The starting design is a nanobody set against an N-acetyltransferase from Paracoccaceae, with CDR2 lying across the target's strands and CDR3 reaching toward its loops. All structures and binding effects described here come from computation, and none has been measured in a lab.

Target sequence: MGQASGIWLQTARLRLRPLSLGDEAGVLAGLNDPEIASWLATTPYPYPAAHFRDYVATAPEGETFAIHDAEGFVGLIGGGAELGFWIARKAQGRGYAVEAAVGLLHAVFEFYPGPVTSGYFVGNAPSARVLHKLGFAELGQSQKFCRPLGQDMAHVDMILPRAAFLGLHPRAPLPG

Starting nanobody: EVQLVESGGGLVQAGGSLRLSCVASGITIDNNVMAWYRQPPGNERDWVATILRDNTASADSVKGRFTVSRDNAKNTLYLQMNSLEPEDTATYYCWDVRRKIWGQGTLVTVSS

Residues are numbered sequentially along each chain, with no antibody numbering scheme. In CDR2, Thr50, Leu52 and Ala57 rest on a patch formed by the target's Thr117, Leu139, Asp157 and Ile159, while Arg53 and Asn55 make polar contacts with the strands. Framework residues Tyr37 and Trp47 meet the target's loop from Tyr112 to Pro115, with Trp47 also touching Ile159. In CDR3, Val97 sits against the target's Ala81, and Arg98 and Lys100 form salt bridges with its Glu82 and Glu63, respectively. Each trial is compared with the working design, meaning the best one so far, which is initially this sequence.

Trial 1, R53S/N55Q in CDR2, gives a much poorer predicted binder. In the working design, Arg53 forms a salt bridge with the target's Asp157, hydrogen bonds to Ser142 and His155, and lies against Ser142 and the like-charged Lys144. Asn55 rests on the target's Leu139 and Gly140 and hydrogen bonds to Asp157 and the Gly140 backbone. The variant cannot be placed reliably. Serine lacks arginine's reach and charge, and glutamine moves the amide outward, so either could upset this network.

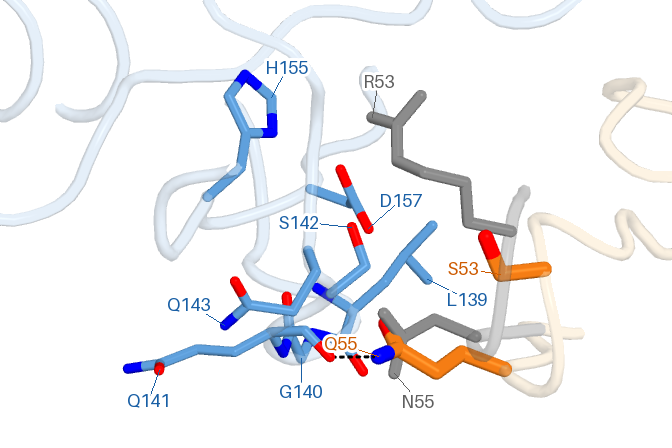
R53S/N55Q near the target's Gly140, Ser142, His155 and Asp157, with old side chains in gray, new ones in orange and target residues in blue. Only one of the repeated predictions is pictured each time, with dashes for its possible hydrogen bonds; only those that persist from model to model count as bonds in the text.

Trial 2 combines L52F in CDR2 with W95E in CDR3, and is predicted to diminish binding sharply. Leu52 lies against the target's Thr117 and Asp157, whereas phenylalanine trades Thr117 for Leu139. Next door, Arg53 loses its hold on the target's Ser142 and moves away from Lys144, suggesting that the ring displaces the loop. Glu95 hydrogen bonds to the target's Tyr112, which Trp95 only grazes, and Trp47 picks up the target's Pro161, but these additions do not rescue the pair.

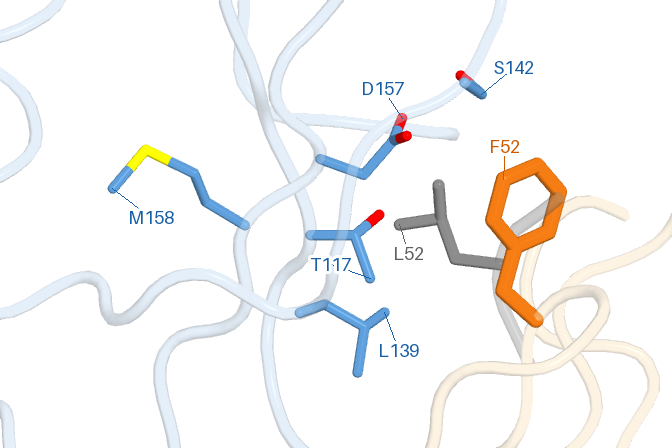
L52F with the target's Thr117, Leu139, Ser142 and Asp157.

Trial 3 is T50F alone, and the result is a far poorer predicted binder. Thr50 in CDR2 touches the target's Ile159, and with phenylalanine there no dependable binding pose emerges. An aromatic ring might seem a good partner for isoleucine, but the likely problem is room, since the binder's Trp47 and Ala57 already gather around that residue.

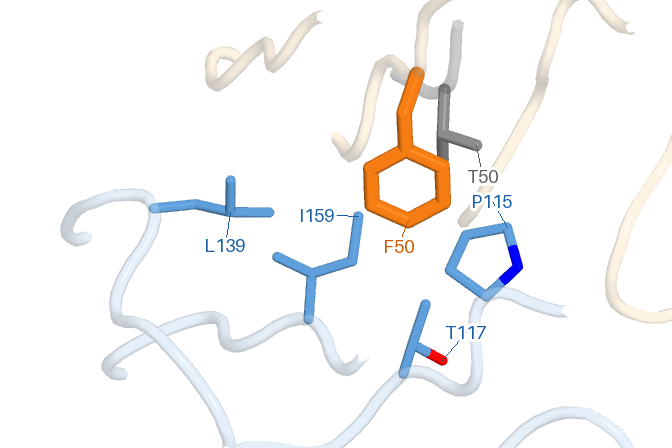
T50F beside the target's Pro115, Thr117, Leu139 and Ile159.

In trial 4, the CDR3 pair R98I/K100E is predicted to diminish binding. Both original side chains form salt bridges. Ile98 still lies against the target's Glu82 but cannot pair with its charge, and Glu100 finds no lasting partner in place of Glu63. Putting a carboxylate near acidic loops is plausibly unfavorable, though this trial cannot divide the cost between the substitutions.

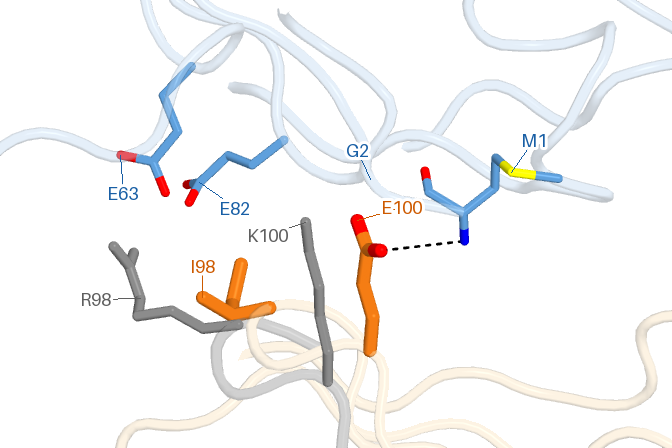
R98I/K100E with the target's Glu63 and Glu82.

Trial 5, L52H/N55H, is a much poorer predicted binder. These CDR2 positions normally cover the target's Thr117 and Leu139 and both meet Asp157, but the variant has no trustworthy pose. Histidine is more polar than leucine and bulkier than asparagine, so it may fit neither the packing at 52 nor the hydrogen bond geometry at 55.

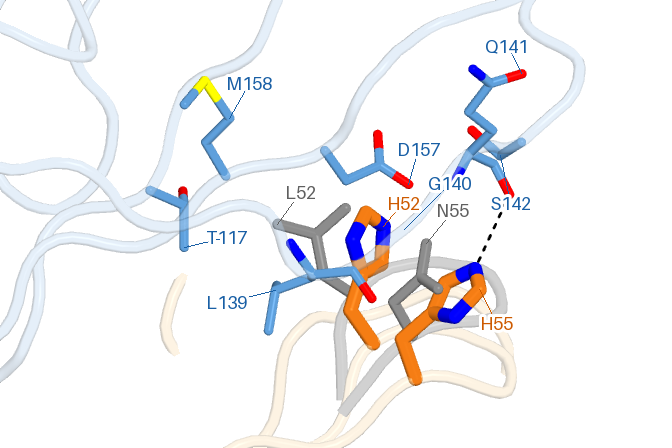
L52H/N55H among the target's Thr117, Leu139, Gly140 and Asp157.

With R98W/K100P, trial 6 yields a poorer predicted binder. Tryptophan leans on the target's Glu82 where arginine forms a salt bridge, and proline makes no persistent contact where lysine pairs with Glu63. Proline also restricts the CDR3 backbone. As in trial 4, both positive charges disappear together, so their separate value is unresolved.

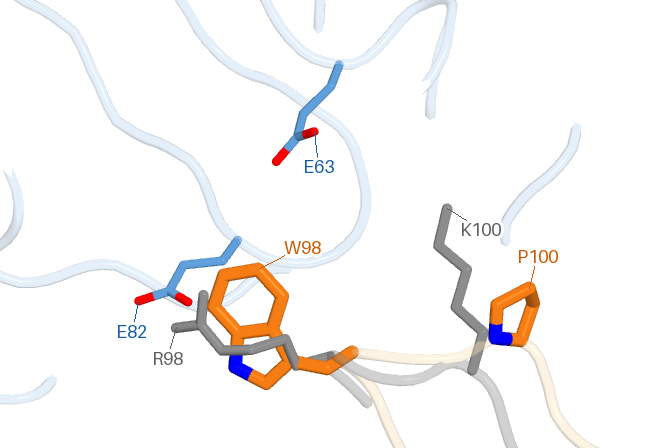
R98W/K100P alongside the target's Glu63 and Glu82.

Trial 7 makes the single CDR1 substitution D30S, which is predicted to diminish binding. Neither aspartate nor serine has a stable contact with the target here, and the only reported change is that the binder's Thr50 slips off the target's Ile159. An indirect effect on loop shape is possible, but the contacts do not really explain the result.

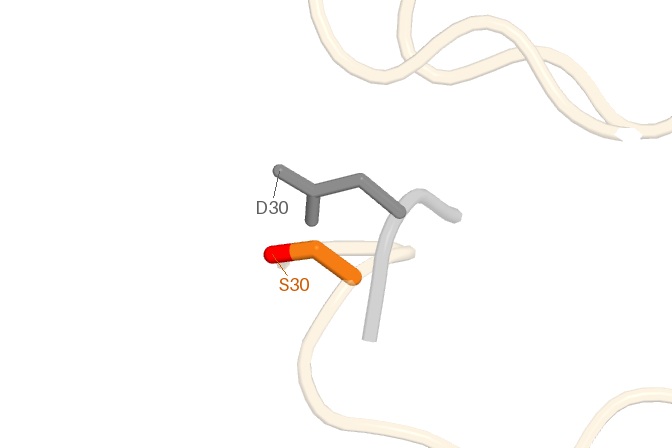
D30S, with no target residue near enough to be drawn.

A57Y, in trial 8, is predicted to diminish binding severely. The methyl group of Ala57 in CDR2 nestles against the target's Leu139 and Ile159, while the tyrosine variant fails to settle into a credible pose. The natural inference is that the two surfaces approach too closely here to admit a large ring.

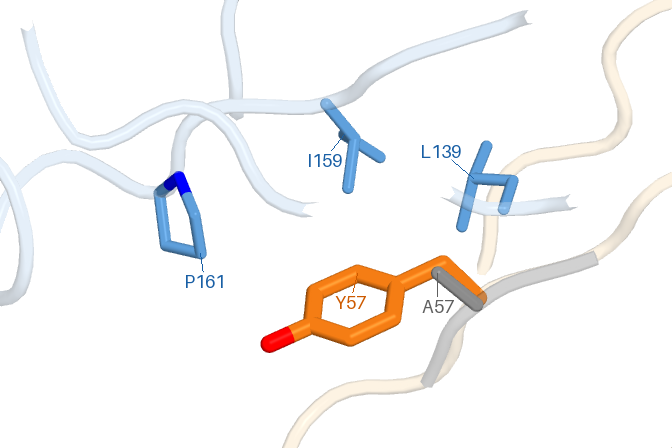
A57Y next to the target's Leu139, Ile159 and Pro161.

Trial 9 pairs R53H with R98N and produces a far poorer predicted binder. Of arginine's network, His53 retains only a link to the target's Asp157, now a hydrogen bond, and Asn98 loses touch with Glu82. Elsewhere, Tyr37 loses its hydrogen bond to the target's Tyr112, Asn55 loses its bond to the Gly140 backbone, and Trp47 leaves Ile159, although Leu52 gains Leu139. Such scattered changes suggest that the whole nanobody shifts.

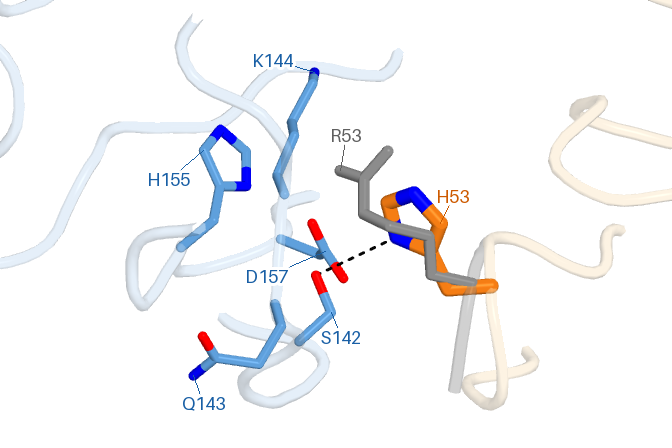
R53H facing the target's Ser142, Lys144, His155 and Asp157.

For trial 10, T56Y/W95M, the outcome is a much poorer predicted binder. Position 56 in CDR2 only brushes the target's Leu139, whether it holds threonine or tyrosine. Met95 gives up tryptophan's faint contact with the target's Tyr112, and Leu52 gains Leu139. These small differences leave the large drop unexplained. Trp95 is also replaced in trial 2 and might support the binder's own structure, but neither trial isolates it.

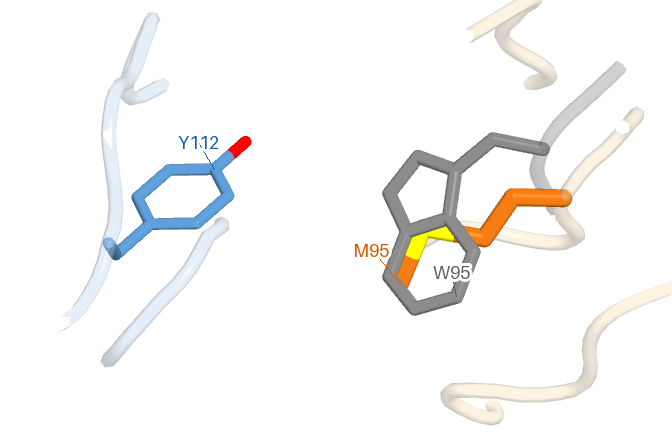
W95M near the target's Tyr112.

Trial 11, R53Y/N55P, is predicted to diminish binding. Tyr53 stays against the target's Ser142 and Lys144 and hydrogen bonds to the lysine, but lacks arginine's bonds to Ser142, His155 and Asp157. Pro55 lies on the target's Leu139 and Asp157 without asparagine's hydrogen bonds, and Thr50 leaves Ile159. The retained packing may limit the damage, yet it apparently cannot replace the polar network.

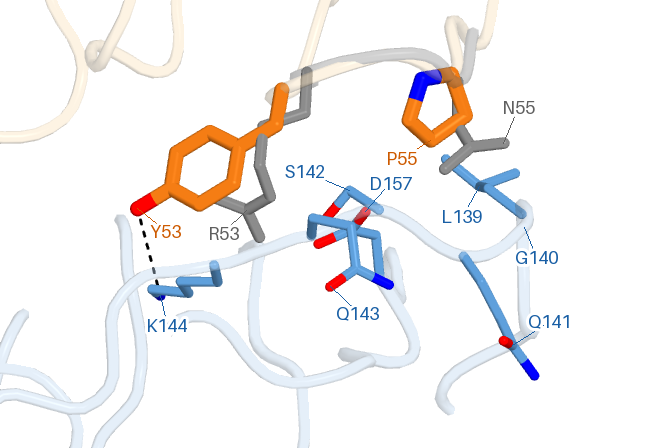
R53Y/N55P with the target's Leu139, Ser142, Lys144 and Asp157.

In trial 12, T50E/N55R makes a far poorer predicted binder. No reliable pose remains to compare with Thr50's contact on the target's Ile159 or Asn55's bonds to Gly140 and Asp157. Glutamate would bring a charge to a hydrophobic spot, and arginine, although complementary to Asp157 in charge, may be too long for asparagine's place.

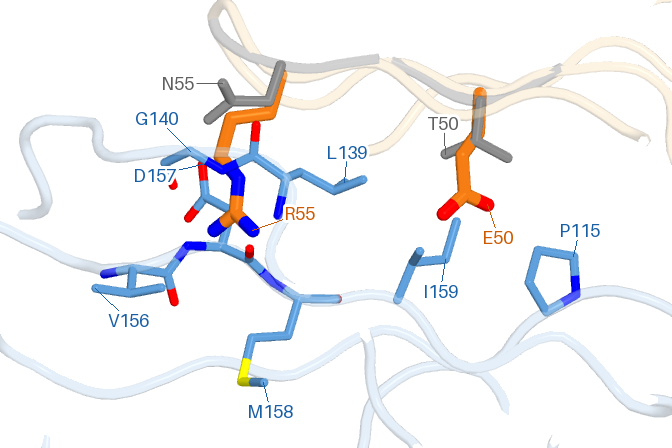
T50E/N55R laid onto the working design's pose, near the target's Leu139, Gly140, Asp157 and Ile159.

Trial 13 tests R53Y/D54N, which is predicted to diminish binding greatly. This time Tyr53 merely rests against the target's Ser142, with none of arginine's polar bonds. Asn54 loses the marginal contact that Asp54 has with that serine, and Leu52 gains Leu139. The same tyrosine behaves differently in trial 11, so its neighbors seem to matter, but both variants lack the salt bridge to Asp157.

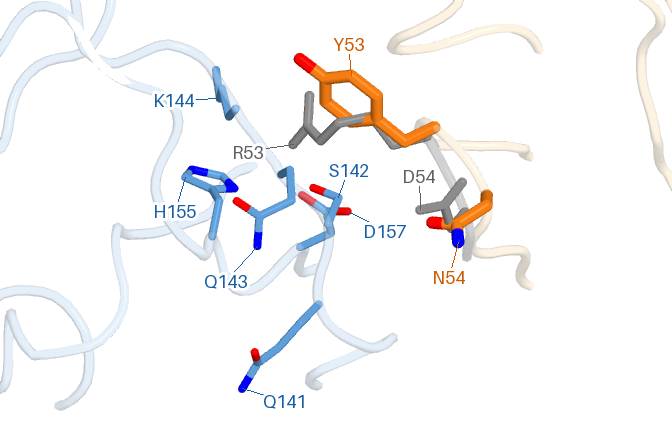
R53Y/D54N by the target's Ser142, Lys144, His155 and Asp157.

Trial 14, D54V/R98V, is a better predicted binder. Val54 packs against the target's Ser142, which aspartate hardly reaches. Val98 gives up the salt bridge and only skims Glu82, and Thr50 loses Ile159. Replacing a charge at 54 with a compact nonpolar group may improve the fit to the strand, though neither substitution is tested alone. The Arg98 salt bridge is evidently dispensable in this combination, which points toward Lys100 as the more costly loss in trials 4 and 6. Both valines enter the working design.

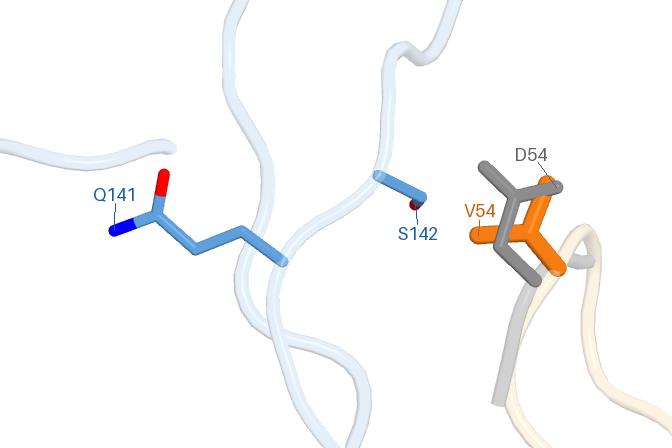
D54V beside the target's Gln141 and Ser142.

Trial 15 adds V97Q in CDR3 and is predicted to boost binding. Like valine, glutamine lies against the target's Ala81, but it also hydrogen bonds to that residue's backbone and to Thr117. Tyr37 gains a hydrogen bond to the backbone of the target's Gly114, and Thr50 returns to Ile159. The gain belongs to this one substitution, probably because the longer, amide-tipped side chain can link a target loop to a strand. Gln97 is carried forward.

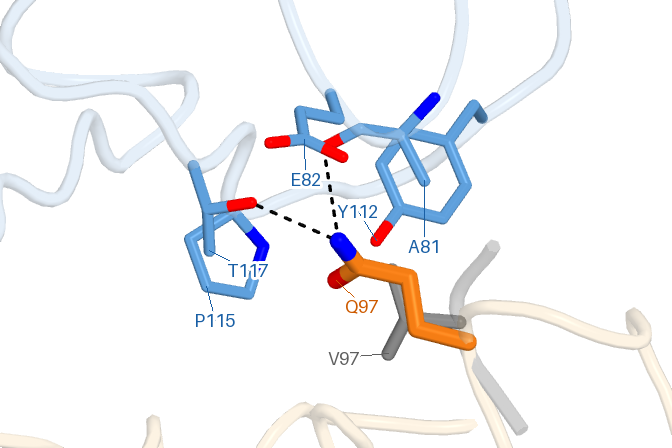
V97Q among the target's Ala81, Glu82 and Thr117.

With N32D/L52I, trial 16 gives a better predicted binder. Position 32 in CDR1 has no sustained target contact before or after, and Ile52 meets the target's Thr117 and Asp157 just as leucine does. Isoleucine's branching might steady CDR2, or aspartate might act indirectly, but the contacts reveal neither the cause nor which substitution matters. Both are kept in the working design.

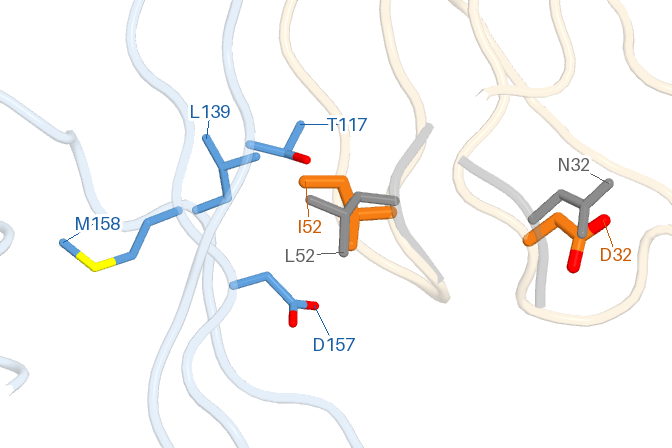
N32D/L52I, shown with the target's Thr117, Leu139 and Asp157.

The best design overall is therefore N32D/L52I/D54V/V97Q/R98V, a far better predicted binder than the start, with a confidently modelled interface. In it, Asn55 also hydrogen bonds to the backbone of the target's Gln141.

Final nanobody: EVQLVESGGGLVQAGGSLRLSCVASGITIDNDVMAWYRQPPGNERDWVATIIRVNTASADSVKGRFTVSRDNAKNTLYLQMNSLEPEDTATYYCWDQVRKIWGQGTLVTVSS

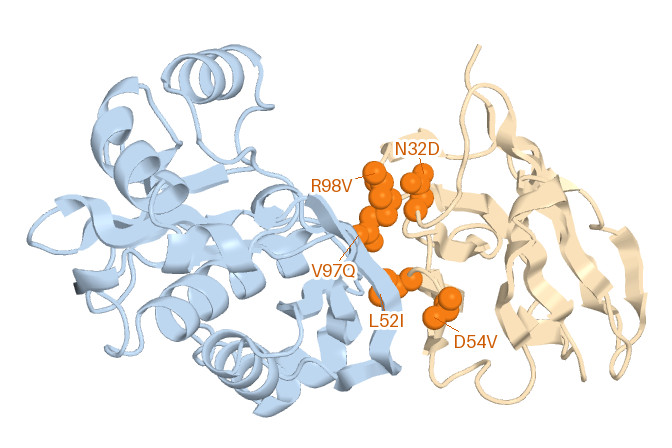
The whole final complex, with the target in pale blue, the binder in pale orange and the side chains that differ from the start as orange spheres.

For this target, the predictions favor a CDR2 that fits the strands closely. Arg53 and Asn55 supply the polar core, engaging the target's Asp157, Ser142, His155 and strand backbone, and every variant replacing either fares worse, though always with a second substitution present. Around them, the favored side chains are small at 50 and 57, against the target's Ile159 and Leu139, and branched and aliphatic at 52 and 54, against its Thr117 and Ser142.

Beyond CDR2, the predictions favor Gln97 bonding to the target's Ala81 backbone and Thr117, Lys100 opposite its Glu63, and framework Tyr37 and Trp47 along the loop from Tyr112 to Pro115. Position 98 need not be charged. The clearest things to avoid are aromatic rings at 50 and 57. Rings at 52, loss of the charge at 100, and replacement of Asp30 or Trp95 also call for caution, even though those last two residues show little or no contact with the target.